Scientist: The target is a Roadblock/LAMTOR2 domain-containing protein from Bacillariophycidae.

Target sequence: MSTAHASGTIPTTVDNANLQELEDTVSRLASHKGVQSVMILNRAGDMLVSRQAGPEAAKFAKQLLETASAYLTSLSEDDEISFLQIRSKQHRELMIAPHEGYLLAVLKR

Starting minibinder: MKIVDYYYIYDDKDGDYYLFRYIEIDLDDGKNDDIEYIRIMIKNKKNKKLKFELIIDLILEFLDQ

Colleague: All structures and outcomes here are computed predictions, with no binding measured.

Scientist: The first step changes the binder by Tyr37→Leu + Leu50→Met. Tyr37 pairs backbones with target Arg87, and Leu50's backbone hydrogen-bonds to target His99. What happens?

Colleague: Computed binding holds level, so the starting design remains the reference, which only an improvement replaces. Leu37 keeps the pairing, which needs no particular side chain, while Met50 only grazes His99.

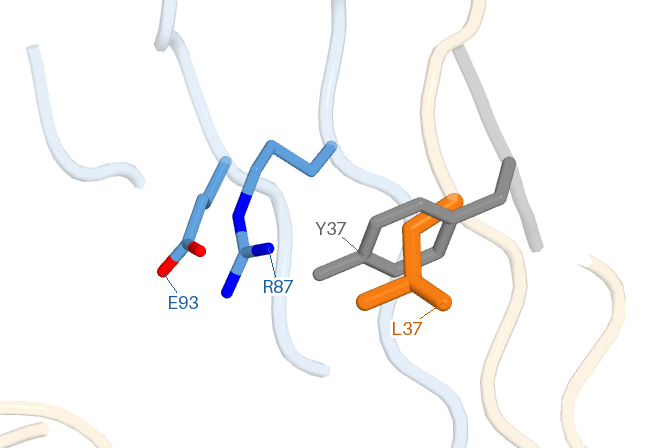
Tyr37→Leu near target Arg87 and Glu93, with the old side chain gray, the new orange and target residues blue. Here and below, any dashes link polar atoms that lie close in one sampled model; the description keeps to bonds found in a majority of the models.

Scientist: And Tyr37→Asp + Ile59→Lys + Phe62→Glu? Tyr37 lies against target Arg87. On the binder's helix, Ile59 touches target Leu29, Phe83, Leu104 and Val106, and Phe62 touches target Phe83 and Met95.

Colleague: The modelled interface deteriorates. Asp37 gains a salt bridge to Arg87, but Lys59 and Glu62 find no stable contact and the binder shifts. The hydrophobic patch probably resists burying charges.

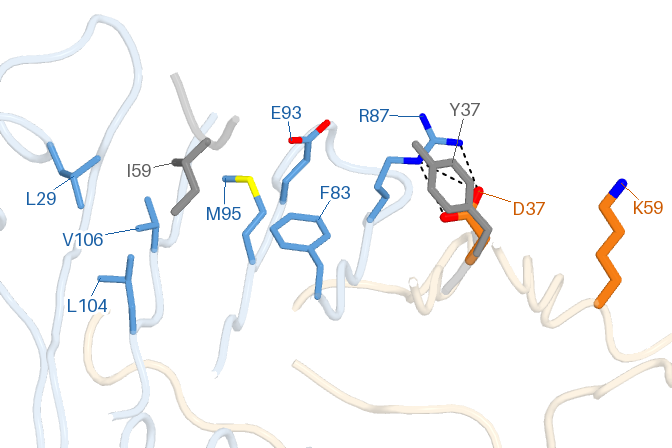
Tyr37→Asp + Ile59→Lys, with target Arg87, Leu29 and Phe83.

Scientist: What about Lys31→Glu + Ile42→Met? Loop residue Lys31 has no lasting contact, while strand residue Ile42 meets target Leu72 and Asp79.

Colleague: Computed binding is about the same. Glu31 stays free and Met42 keeps Leu72, so either hydrophobic side chain seems to serve.

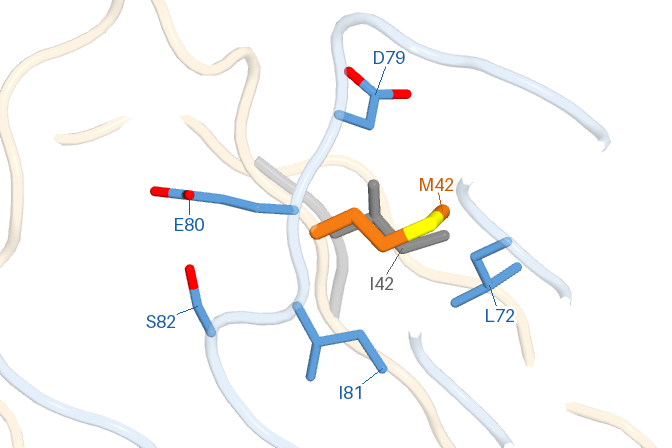
Ile42→Met beside target Leu72 and Asp79.

Scientist: Take Asn44→Phe + Ile55→Thr. Asn44, at the strand's end, brushes target Asp78 and Asp79; helix residue Ile55 rests on target His99.

Colleague: Computed binding goes up, making this the reference. Phe44 lies against Asp79, and Thr55 adds a hydrogen bond to His99. Binder Lys49 and Glu53 gain salt bridges to target Glu100 and Arg28. A hydroxyl plausibly suits the histidine, though neither change is isolated.

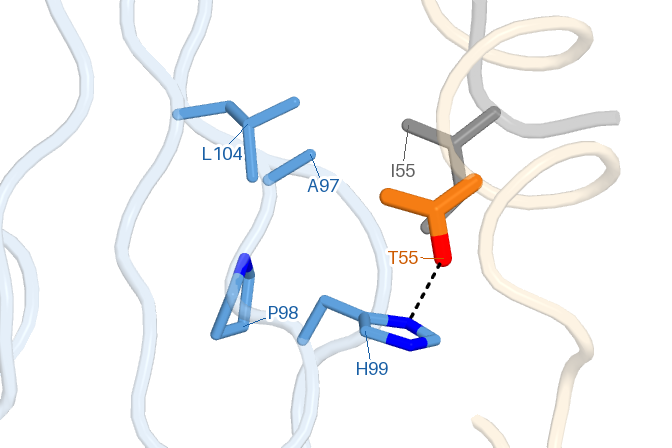
Ile55→Thr beside target His99.

Scientist: How does Arg39→Gln + Phe44→Tyr fare? Arg39 packs against and hydrogen-bonds to target Gln85, and Phe44 touches target Asp79.

Colleague: Here computed binding goes down. Gln39 retains only backbone pairing, and Tyr44 moves to target Asp78. Thinner packing across the paired strands may contribute.

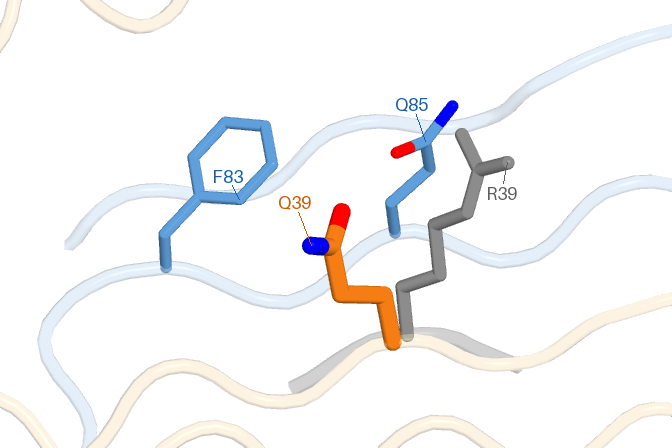
Arg39→Gln with target Phe83 and Gln85.

Scientist: Next is Lys49→Ile + Glu53→Met + Ile59→Pro. Lys49 and Glu53 hold those salt bridges, and Ile59 sits among target Leu29, Phe83, Ala97 and Leu104.

Colleague: The modelled interface deteriorates severely, and the binder cannot be placed reliably. Proline, lacking a backbone NH, probably disrupts the helix, though removing the bridging charges may also matter.

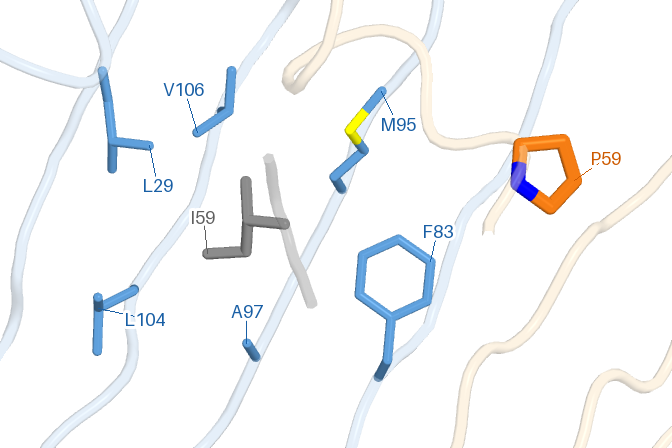
Ile59→Pro laid onto the earlier pose, near target Leu29, Phe83 and Leu104.

Scientist: What of Phe44→Trp + Lys45→Ser? Phe44 touches target Asp79, and Lys45 runs along the target's acidic stretch from Glu77 to Glu80.

Colleague: There is little change in computed binding. Trp44 skims Asp79, while Ser45 touches target Asp78 and bonds to Asp79 through its backbone. That may offset binder Lys43 losing its salt bridge to Glu80.

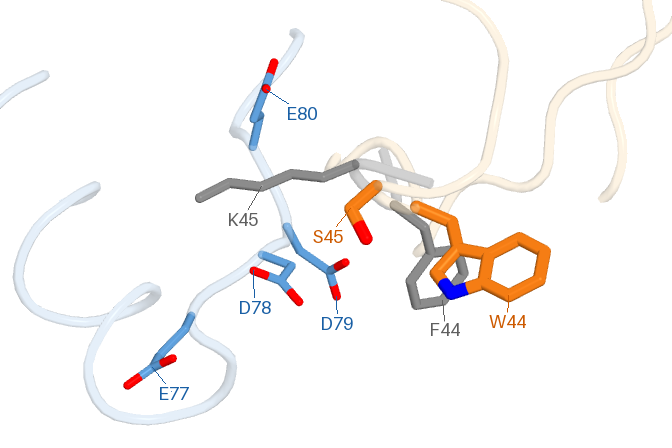
Phe44→Trp + Lys45→Ser along target Glu77 to Glu80.

Scientist: Consider Asp34→Glu + Glu36→Ser + Ile59→Leu. Asp34 pairs backbones with target Lys89, Glu36 forms a salt bridge with target Arg87, and Ile59 occupies the hydrophobic patch.

Colleague: The modelled interface improves, and all three changes enter the reference. Glu34 keeps its pairing, Ser36 trades the bridge for hydrogen bonds to the backbone of target Arg87 and Ser88, and Leu59 touches target Leu29, Phe83 and Met95. Those bonds or leucine's preference for helices could be responsible.

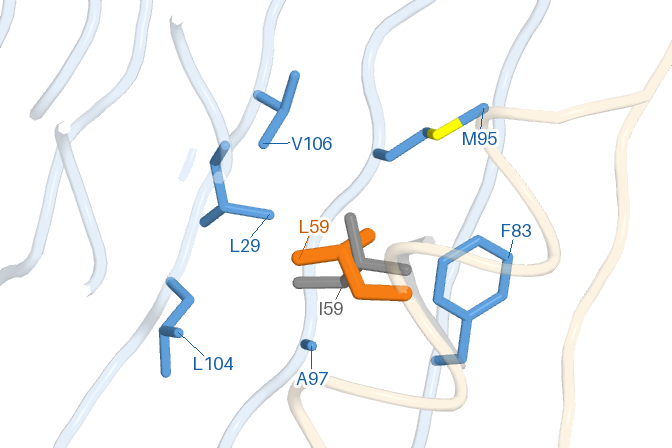
Ile59→Leu among target Leu29, Phe83 and Met95.

Scientist: And Leu50→Phe + Thr55→Asp? Leu50 lightly touches target Ser82, His99 and Glu100, while Thr55 hydrogen-bonds to that histidine.

Colleague: Computed binding goes down sharply. Phe50 grazes His99 and Asp55 keeps the bond, but binder Lys49 loses its bridge to Glu100. The contacts hardly explain so large a drop; partly burying aspartate's charge might.

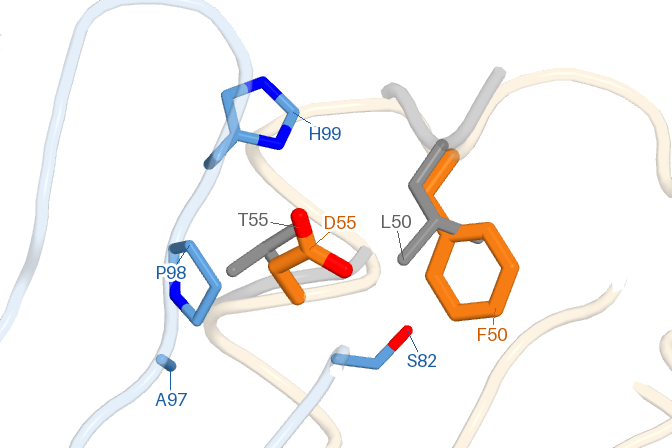
Leu50→Phe + Thr55→Asp near target Ser82 and His99.

Scientist: What comes of Ile38→Arg + Asp64→Glu? Ile38 leans on target Ile86, and Asp64 hydrogen-bonds to target His32.

Colleague: The modelled interface deteriorates greatly. Both contacts persist, but binder Ser36, Arg39 and Met41 each lose some hold. Perhaps a charge beside hydrophobic Ile86 unsettles the strand.

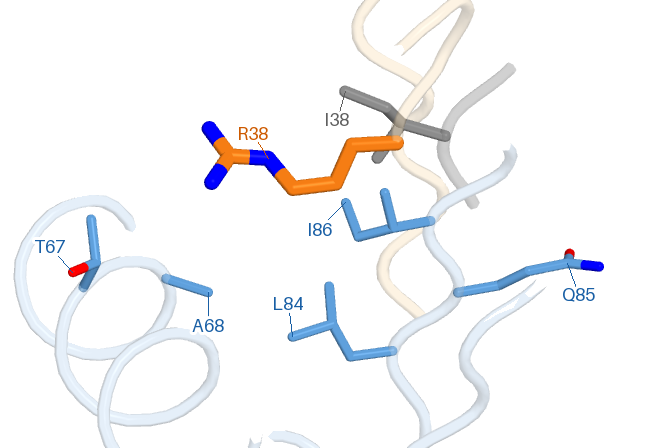
Ile38→Arg beside target Leu84 and Ile86.

Scientist: Then Tyr37→Ser + Leu60→Phe? Tyr37 lies over target Gln85 and Arg87, and Leu60 meets target Leu29.

Colleague: Computed binding hardly moves. Ser37 keeps only backbone pairing, while Phe60 spreads across target Arg28, Leu29 and His32. Packing gained on the helix may balance packing lost on the strand.

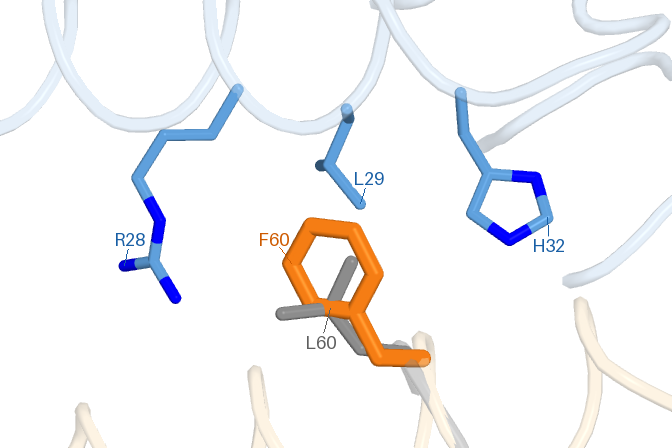
Leu60→Phe with target Arg28, Leu29 and His32.

Scientist: How about Glu34→Ile + Ser36→Asn + Ile38→Met? Glu34 and Ser36 bond to the target backbone from Arg87 to Lys89, and Ile38 touches target Ile86.

Colleague: With these, computed binding goes down. Backbone pairing survives and Met38 also reaches target Leu84, but Asn36 bonds to Arg87's side chain in place of serine's extra backbone bonds. Losing strand-favoring isoleucine at 38 is one possible cause.

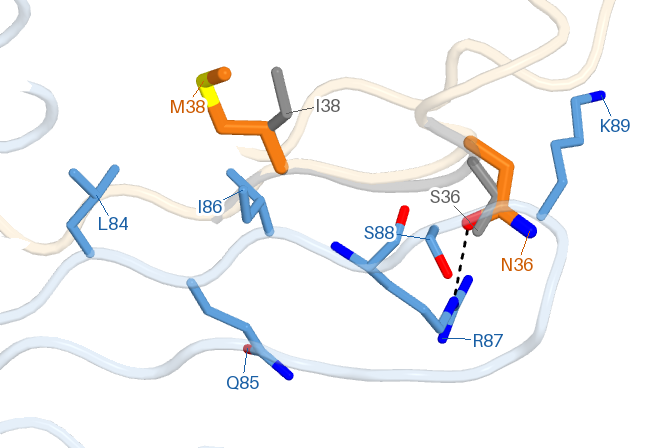
Ser36→Asn + Ile38→Met along target Leu84 to Lys89.

Scientist: Now Lys51→Arg + Ile56→Phe. Lys51 just reaches target His99, and Ile56 sits against target Thr25.

Colleague: The modelled interface deteriorates. Arg51 stays peripheral, while Phe56 extends to target Arg28 and Leu29, which lose their respective contacts with binder Asp57 and Leu60. The ring seems to crowd its neighbors.

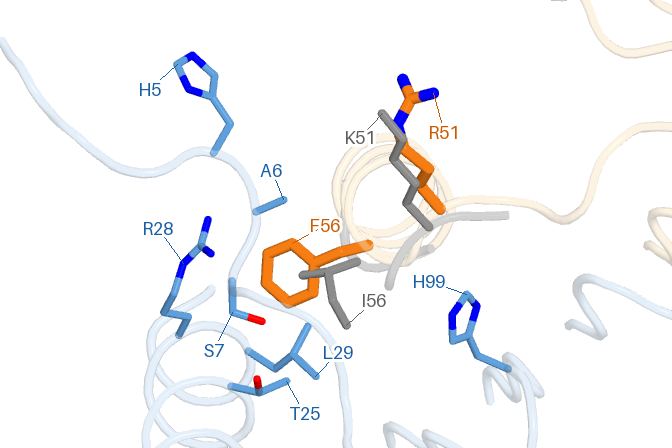
Lys51→Arg + Ile56→Phe near target Thr25, Arg28, Leu29 and His99.

Scientist: What does Phe44→Ile + Phe52→Met + Leu63→Trp do? Phe44 touches target Asp79. At opposite ends of the helix, Phe52 meets target Thr25, His99 and Leu104, and Leu63 meets target His32, Val35 and Met95.

Colleague: Computed binding goes far down. Ile44 scarcely reaches Asp79, Met52 loses Thr25 and Leu104, and Trp63 leaves His32 for target Val106 and Lys108. The helix may fit less well at both ends.

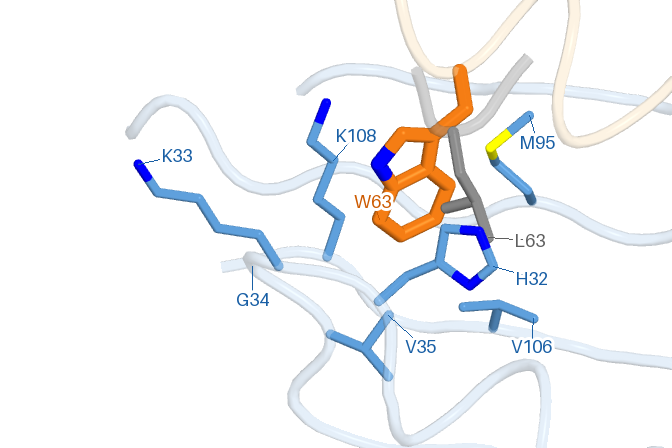
Leu63→Trp among target His32, Val35, Met95 and Lys108.

Scientist: And Leu50→Ala + Phe52→Asn? Leu50 is at the interface's fringe, while Phe52 spans target Thr25, His99 and Leu104.

Colleague: The modelled interface deteriorates badly. Ala50 has no steady partner, and Asn52 only brushes target Ser82. Since Leu50 touches so little, losing the aromatic anchor is the likelier cause.

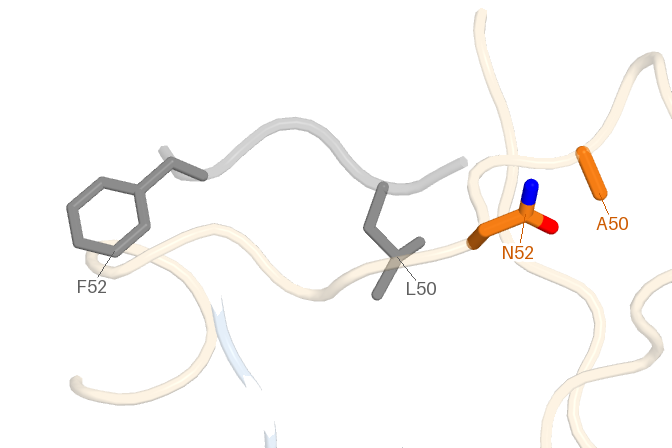
Leu50→Ala + Phe52→Asn, with the old binder laid onto the new pose and no target residue close enough to draw.

Scientist: Take Arg39→Leu + Phe44→Arg. Arg39 touches target Phe83 and hydrogen-bonds to target Gln85; Phe44 rests on target Asp79.

Colleague: Computed binding goes up, and this becomes the reference. Leu39 packs against Phe83 and Gln85 with its backbone still paired, and Arg44 forms salt bridges with target Asp78 and Asp79. Nonpolar packing and complementary charge may both contribute.

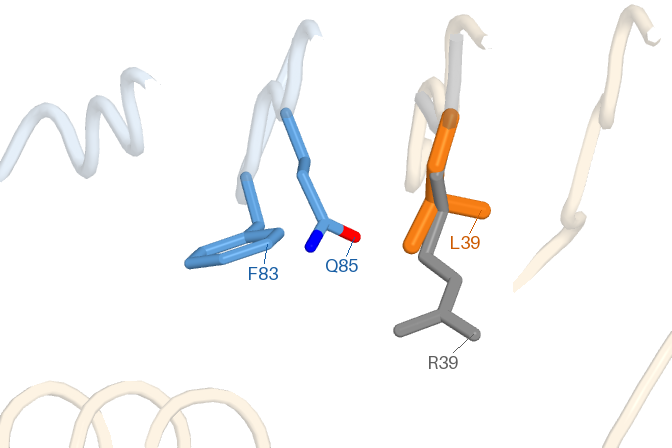
Arg39→Leu with target Phe83 and Gln85.

Scientist: What follows from Ile35→Val + Lys49→Phe + Ile56→Pro? Ile35 touches target Ile86, Lys49 now only grazes target Glu100, and Ile56 meets target Thr25.

Colleague: The modelled interface deteriorates drastically, leaving no trustworthy placement. As at position 59, proline within the helix is the main suspect, though it again comes with other changes.

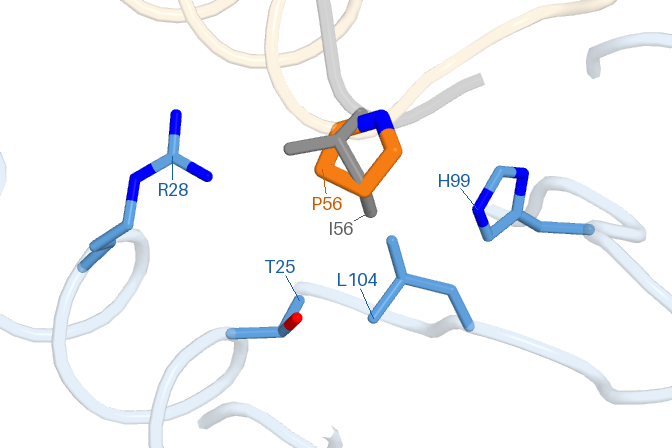
Ile56→Pro near target Thr25 and Arg28.

Scientist: And Arg21→Asp + Glu34→Asp? Arg21, on the binder's second strand, lightly contacts target Asp79, and Glu34 pairs with target Lys89.

Colleague: Computed binding goes down steeply. Asp34 keeps the pairing, as in the starting design, but Asp21 puts a negative charge near Asp79. Repulsion is the likelier explanation.

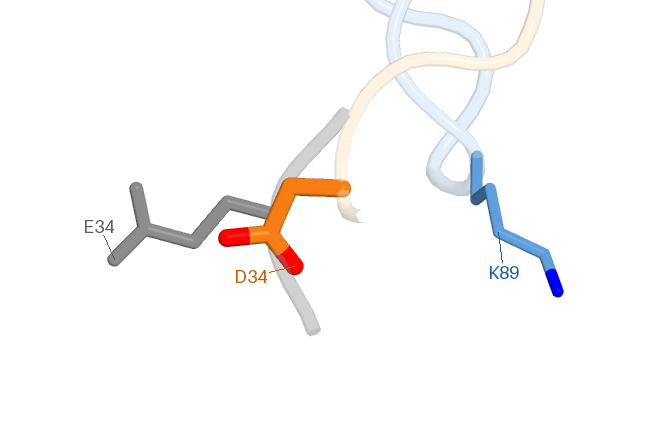
Glu34→Asp beside target Lys89.

Scientist: What about Asp28→Glu + Ser36→Gln? Asp28 has a salt bridge to target Lys89, and Ser36 bonds to the backbone of target Arg87 and Ser88.

Colleague: The modelled interface is about as good as before. Glu28 loses the bridge, while Gln36 packs against Arg87 and Lys89 and bonds to Arg87's side chain, perhaps compensating. Serine's extra bonds therefore look replaceable.

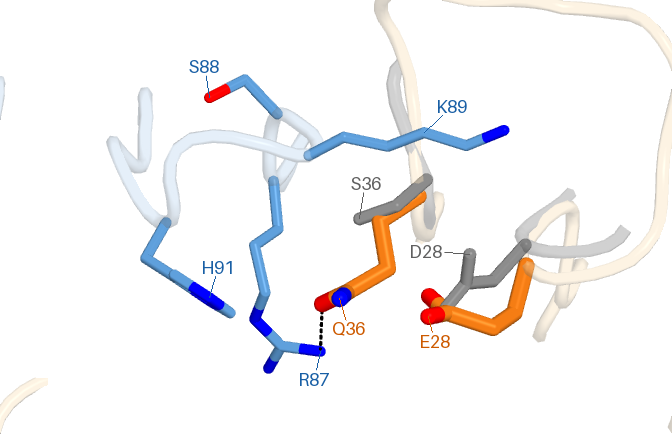
Asp28→Glu + Ser36→Gln near target Arg87, Ser88 and Lys89.

Scientist: Which design comes out best?

Colleague: The reference carrying Asp34→Glu + Glu36→Ser + Arg39→Leu + Asn44→Arg + Ile55→Thr + Ile59→Leu. Its computed binding is far above the starting design's, and its interface is confidently predicted.

Its sequence: MKIVDYYYIYDDKDGDYYLFRYIEIDLDDGKNDEISYILIMIKRKKNKKLKFELTIDLLLEFLDQ

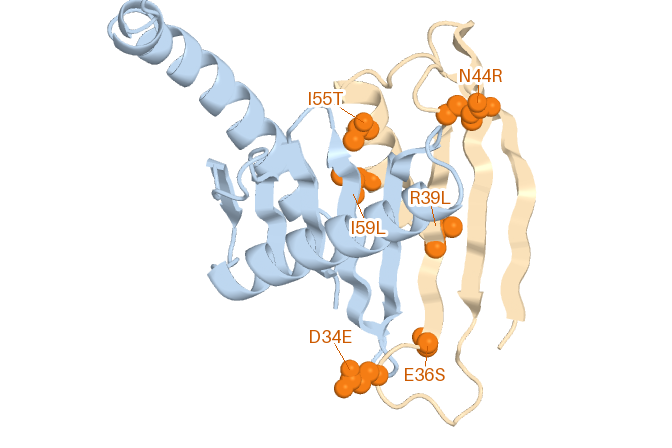
The whole final complex, with the target pale blue, the binder pale orange and side chains that differ from the start as orange spheres.

Scientist: So what does this target want from a binder?

Colleague: The predictions favor a strand and a helix working together. Binder residues 34 to 45 pair backbones with the target between Lys89 and Asp78. Along them, the preferred design has isoleucine at 38 against target Ile86, leucine at 39 over target Phe83, and arginine at 44 facing the acidic stretch. Position 37 looks tolerant, and 36 accepts serine or glutamine.

On the binder's helix, they favor Phe52 as an aromatic anchor, Thr55 beside target His99, and aliphatic side chains at 56, 59 and 63 covering the surface around target Thr25, Leu29, Phe83 and Met95.

They disfavor proline in that helix, charges at binder positions 38, 55, 59 and 62, bulky rings at 56 and 63, and an acid at 21 near target Asp79. Because every step combines changes, each of these single-position preferences remains an inference.